# Nanobody edits against a DUF5615 domain-containing protein

The target was a DUF5615 domain-containing protein from Terriglobia.

Target sequence: MKSSQQFTNEEDLVELSKQGYFTIMLDENLRVLEAALEDDGFKVVVPHPGLKDETLKRQARGWAILTKNSRDFIDEAVRYDYDVIGIEDIKFVDGKTDRTNETVRKISSAVRRSQLATRKGNFSLKIRDNGSFHLEQLV

Starting nanobody (numbered sequentially, not by an antibody scheme): QVQLVESGGGLVQPRGSLRLSCAASGFTGNPYSMSWYRQAPGKEREMVSTIMIAIERTNYSDSVKGRFTISRDNAKNTVYLHMNSLKPEDTAVYYCNAERNDLNPWGQGTQVTVSS

All structures and binding outcomes here were computed predictions, and none was measured in an experiment.

## Trial 1: E56G

E56G produced weaker predicted binding than the starting design, the first baseline. The binder's E56, in CDR2, had rested against the target's R112. Glycine removed that side chain and its complementary charge, a plausible cost, though the variant could not be docked reliably.

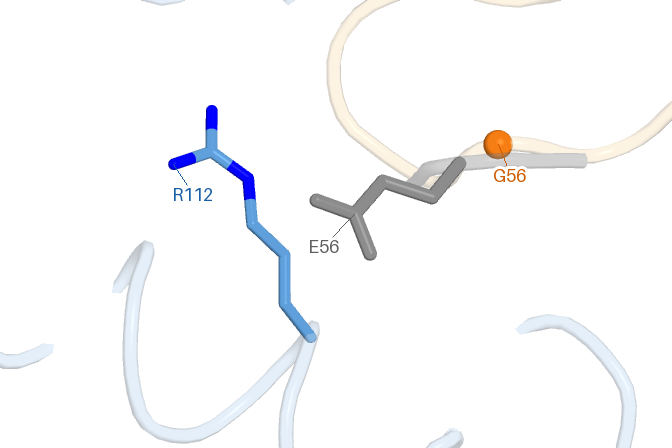
E56G beside target R112, with the old side chain gray, the new one orange and the target's residues blue. In every panel, a dashed line is a polar contact in that particular model; the text goes by what most predictions agree on, which may be fewer bonds.

## Trial 2: P31V

As a result of P31V, predicted affinity fell sharply, and no dependable pose emerged. P31, in CDR1, had only grazed target G41, so contacts explained little. Proline's rigidity may have helped shape the loop.

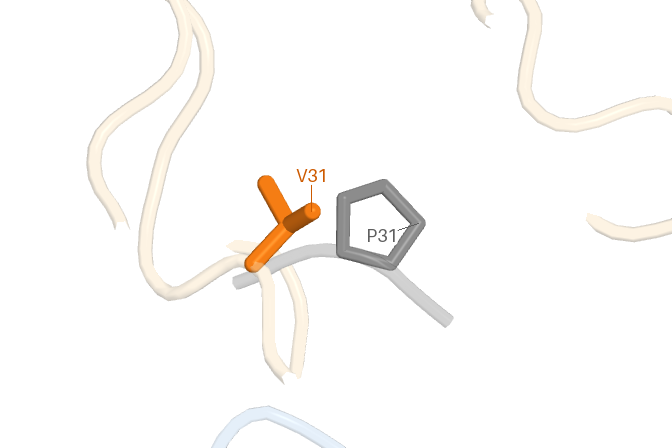
P31V, with no target residue close enough to be drawn.

## Trial 3: G29S/N30Y/P31L/Y32E

Predicted affinity for G29S/N30Y/P31L/Y32E was badly compromised, and the binder's placement became uncertain. In CDR1, N30 had made a backbone hydrogen bond with target D39 and leaned on D40, while Y32 lay against target Y21 and K43. Losing that ring and adding an acid near an acidic patch may have hurt, but the edits could not be separated.

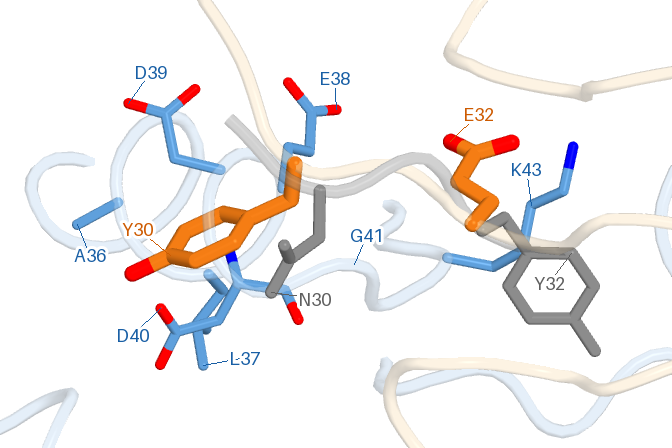
Y32E and N30Y laid onto the earlier pose, near target E38, D39, D40 and K43.

## Trial 4: Y32W

Y32W gave much weaker modelled binding. Tryptophan kept an aromatic ring where tyrosine had met target Y21 and K43, yet no reliable pose was found. The larger ring may have fitted poorly with the rest of this binder.

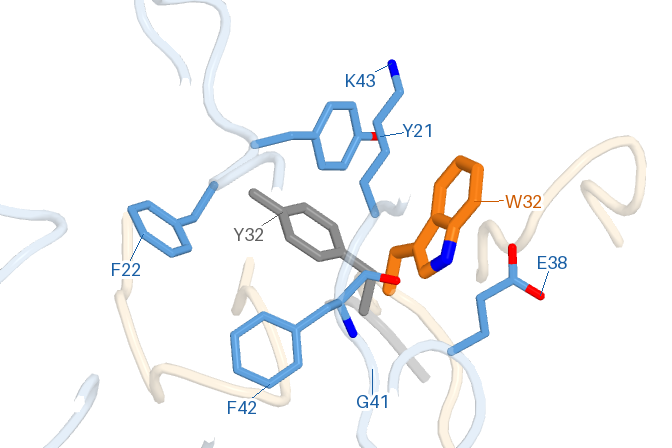
Y32W near target Y21, F22 and K43.

## Trial 5: Y32G

With Y32G, predicted affinity dropped steeply and the pose was unresolved. Glycine left no side chain to cover target Y21 and K43, suggesting that this packing mattered.

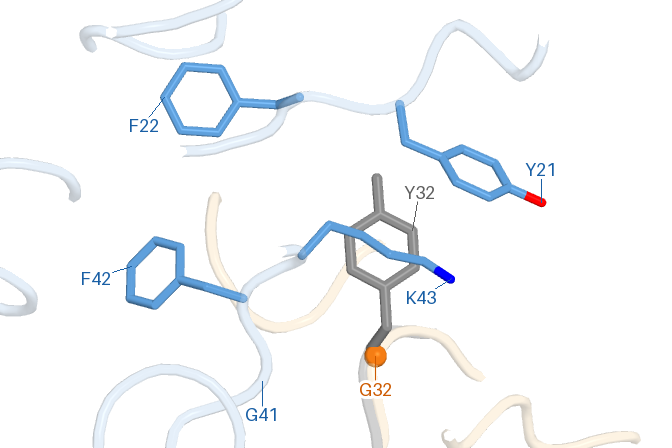
Y32G laid onto the earlier pose, near target Y21 and K43.

## Trial 6: G29N/N30R/P31Y/N101P

Computed affinity for G29N/N30R/P31Y/N101P was severely reduced, with no credible pose. The edits enlarged the CDR1 residues along target D39 to G41 and put proline in CDR3, where N101 had brushed target E38. Arginine offered charge to match this acidic helix, but crowding or altered loop shapes may have outweighed it.

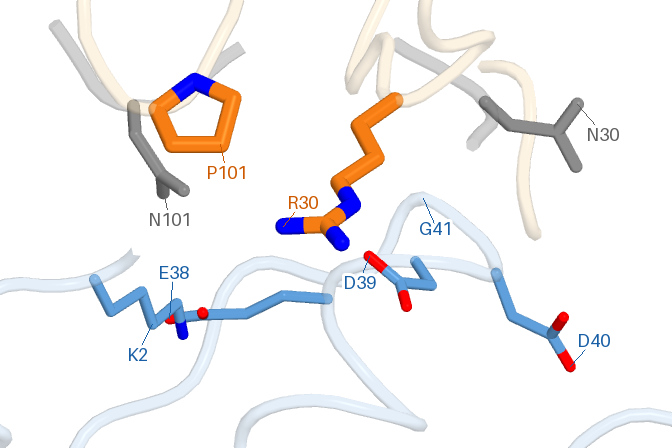
N30R and N101P laid onto the earlier pose, near target E38, D39 and D40.

## Trial 7: Y32W/I51V/M52Q/R100K

Y32W/I51V/M52Q/R100K produced far tighter predicted binding and became the baseline. The pose shifted, with the binder's W32 against target Y21 and K43. In CDR2, M52 had made no steady contact, whereas Q52 lay on target Y21 and hydrogen-bonded to the backbone of F22, a good use of glutamine's amide. Position 51 had no steady contact before or after.

In CDR3, R100's salt bridge with target D39 gave way to a hydrogen bond from K100 to the backbone of target E38. The binder's E99 lost its salt bridge with target K43, and both it and S33 now touched and hydrogen-bonded to target Y21. Since Y32W alone had fared badly, the gain evidently needed at least one accompanying edit, though none was isolated.

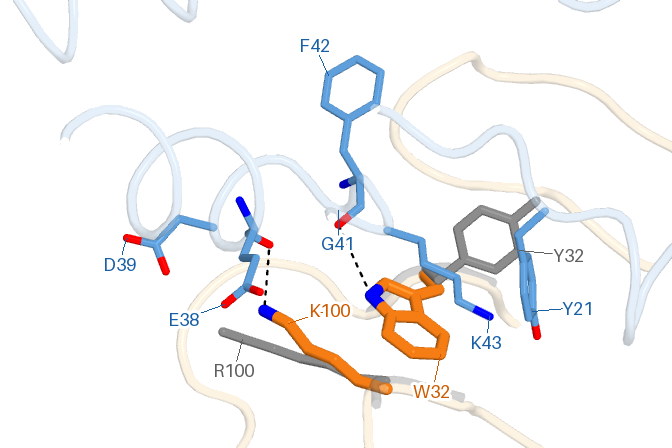
Y32W and R100K, with the old binder laid onto the new pose, near target Y21, E38, D39 and K43.

## Trial 8: G29A/S33G/I55L/E99D

As a result of G29A/S33G/I55L/E99D, predicted affinity decreased. L55 kept isoleucine's contacts with target F22 and A117, and D99 kept glutamate's with target Y21. G33, lacking serine's hydroxyl, lost its hydrogen bond to that tyrosine and most of its packing. A29 settled against target D39, while neighbouring N30 changed its bonding to D39 and let go of D40. The losses at binder positions 30 and 33 were plausible causes.

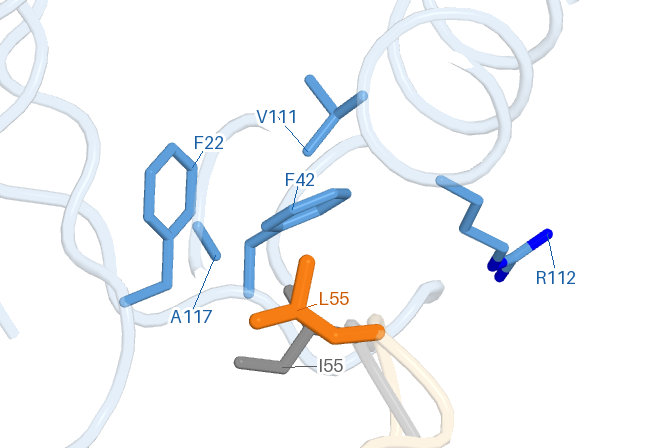
I55L near target F22, F42 and A117.

## Trial 9: I53M/E56D/R57W/N59K

Predicted affinity for I53M/E56D/R57W/N59K was greatly diminished, and the pose was uncertain. Within CDR2, I53 had skimmed target D40 and N59 had no steady partner. Shortening the acid beside target R112, or placing tryptophan where R57 had met target T118, could have disturbed the fit.

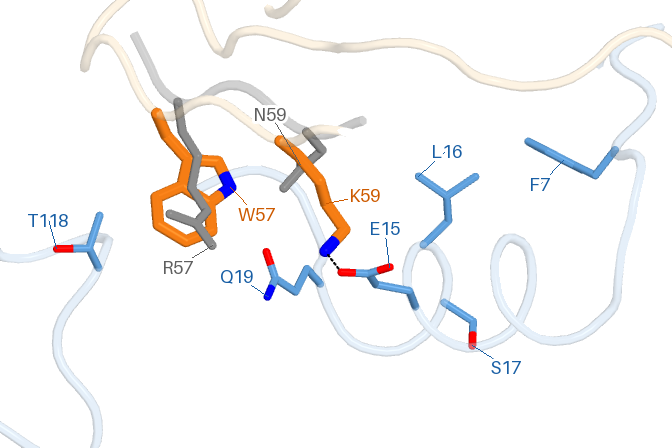
R57W and N59K near target E15, L16 and T118.

## Trial 10: W32Y/Q52R/R57L/E99Q

W32Y/Q52R/R57L/E99Q left modelled binding much weaker, without a trustworthy pose. Besides replacing R57 next to target T118, it altered W32, Q52 and E99, all of which touched target Y21. The longer, charged arginine may not have reproduced Q52's bond to the backbone of target F22.

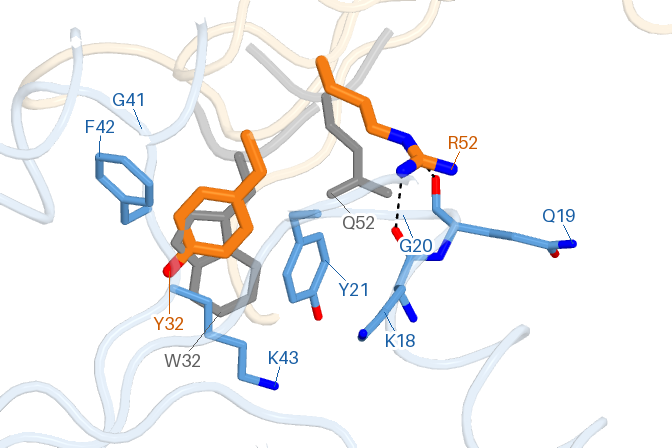
W32Y and Q52R near target G20, Y21 and K43.

## Trial 11: N97W

With N97W, predicted affinity declined. N97, in CDR3, had lightly touched target K18, and tryptophan found no steady partner. The pose moved, bringing binder Y37 onto target L13 but breaking the hydrogen bonds from N30 and Q52 to the backbones of target D40 and F22. The new packing apparently did not repay those losses.

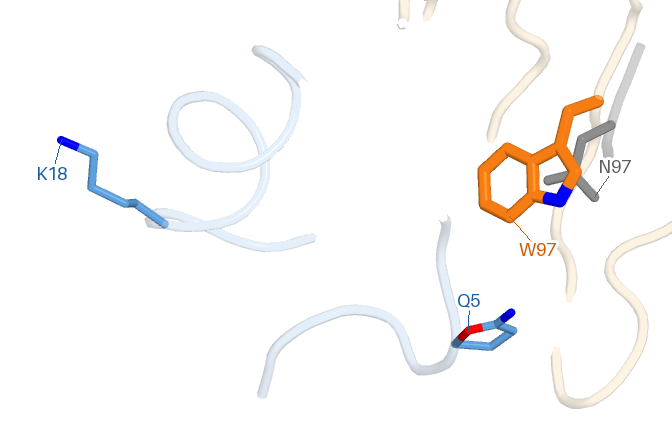
N97W near target Q5 and K18.

## Trial 12: R57G

Computed affinity for R57G was improved, and this variant became the baseline. Arginine had rested on target T118, while glycine only brushed target V14 and L16. The pose shifted, and the binder's framework K65 formed a salt bridge with target E15. In this arrangement, binder T58 paired backbone to backbone with target L16, Q52 also reached target L16 and G20, and E56 formed a salt bridge with target R112. Removing the side chain probably let CDR2 settle closer to the target loop carrying L16.

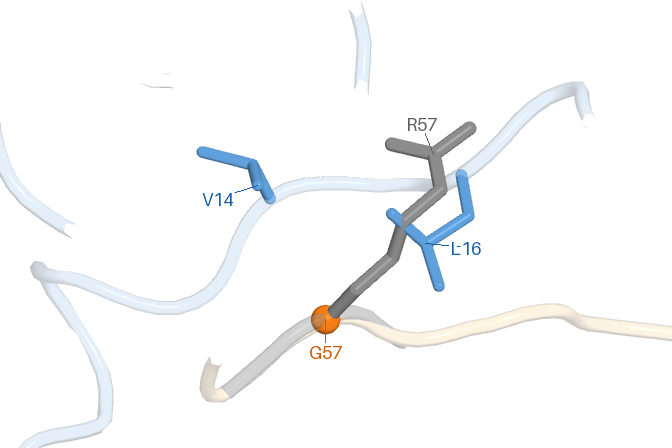
R57G, with the old binder laid onto the new pose, near target V14 and L16.

## Trial 13: T28H/G29K/N30L/E56D

T28H/G29K/N30L/E56D produced far weaker predicted binding and no reliable placement. Binder positions 28 and 29 grew bulkier beside target D39, and leucine replaced the polar N30 at target D39 and D40. Aspartate may also have been too short to keep E56's salt bridge with target R112.

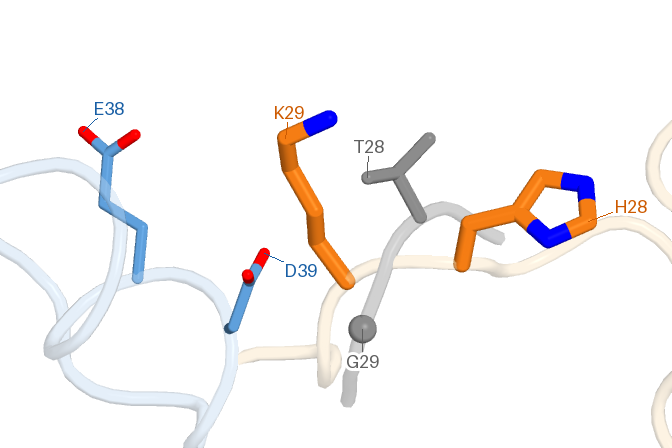
T28H and G29K laid onto the earlier pose, near target E38 and D39.

## Trial 14: P31L/Q52E/G57W/T58V

As a result of P31L/Q52E/G57W/T58V, predicted affinity fell heavily, leaving the pose undetermined. Glutamate lacked the hydrogen-bond donor that Q52 could offer the backbone of target G20 and F22. Tryptophan restored bulk near target L16, just as neighbouring T58 lost its hydroxyl. Losing P31, already costly alone, may have contributed too.

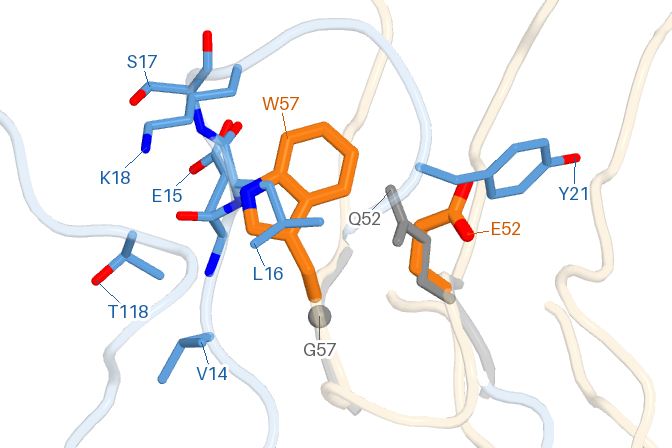
Q52E and G57W laid onto the earlier pose, near target V14, L16 and Y21.

## Trial 15: P31I/I53V/G57P/K100D

Modelled affinity for P31I/I53V/G57P/K100D was strongly compromised, with no convincing pose. P31 was again replaced, I53 was trimmed near target D40, and proline constrained the backbone at position 57. Aspartate could not donate K100's hydrogen bond to target E38 and may have been repelled by that acidic helix.

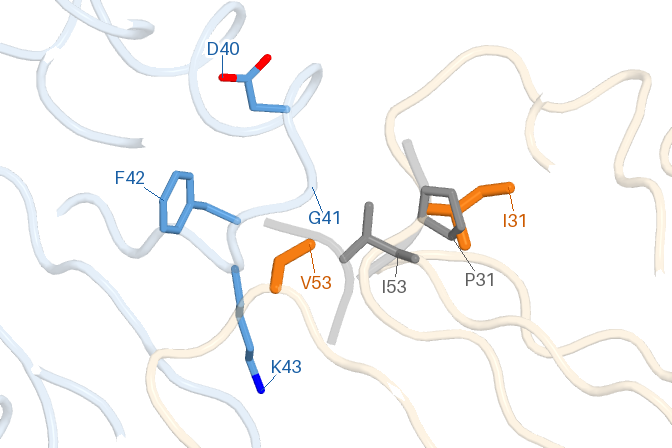
I53V and P31I laid onto the earlier pose, near target D40, G41 and K43.

## The resulting design

The best design was the baseline from trial 12, carrying Y32W/I51V/M52Q/R57G/R100K. Its predicted binding was far better than that of the starting design, and its interface was modelled with moderate confidence.

Final sequence: QVQLVESGGGLVQPRGSLRLSCAASGFTGNPWSMSWYRQAPGKEREMVSTVQIAIEGTNYSDSVKGRFTISRDNAKNTVYLHMNSLKPEDTAVYYCNAEKNDLNPWGQGTQVTVSS

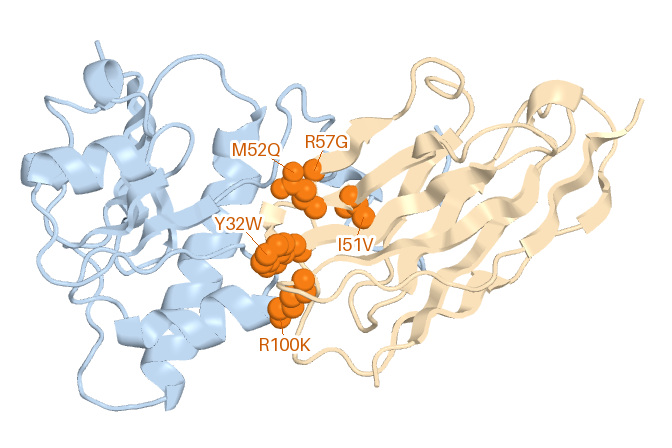
The whole final complex, with the target pale blue, the binder pale orange and side chains that differ from the start as orange spheres.

## What this target wants from a binder

The predictions favored surrounding target Y21 with an aromatic residue at binder position 32 and hydrogen-bonding side chains at 33, 52 and 99. Tryptophan at 32 helped only as part of the set containing Q52, whose amide reached the target's backbone. At the target's E38 to D40 helix, the favored design used N30 and K100 for backbone hydrogen bonds, with proline retained at 31.

In CDR2, the models favored small A54 against target G41 and F42, hydrophobic I55 against L16, F22 and A117, and glutamate at 56 opposite R112. Glycine at 57 appeared to make room for T58 to pair with target L16 and for K65 to reach E15.

The predictions disfavored replacing P31, stripping the side chain from 32 or 56, and placing tryptophan at 97. Bulk at 28 to 30, tryptophan or proline at 57, a charge at 52 and an acid at 100 also looked unfavorable, although these were tried only alongside other edits.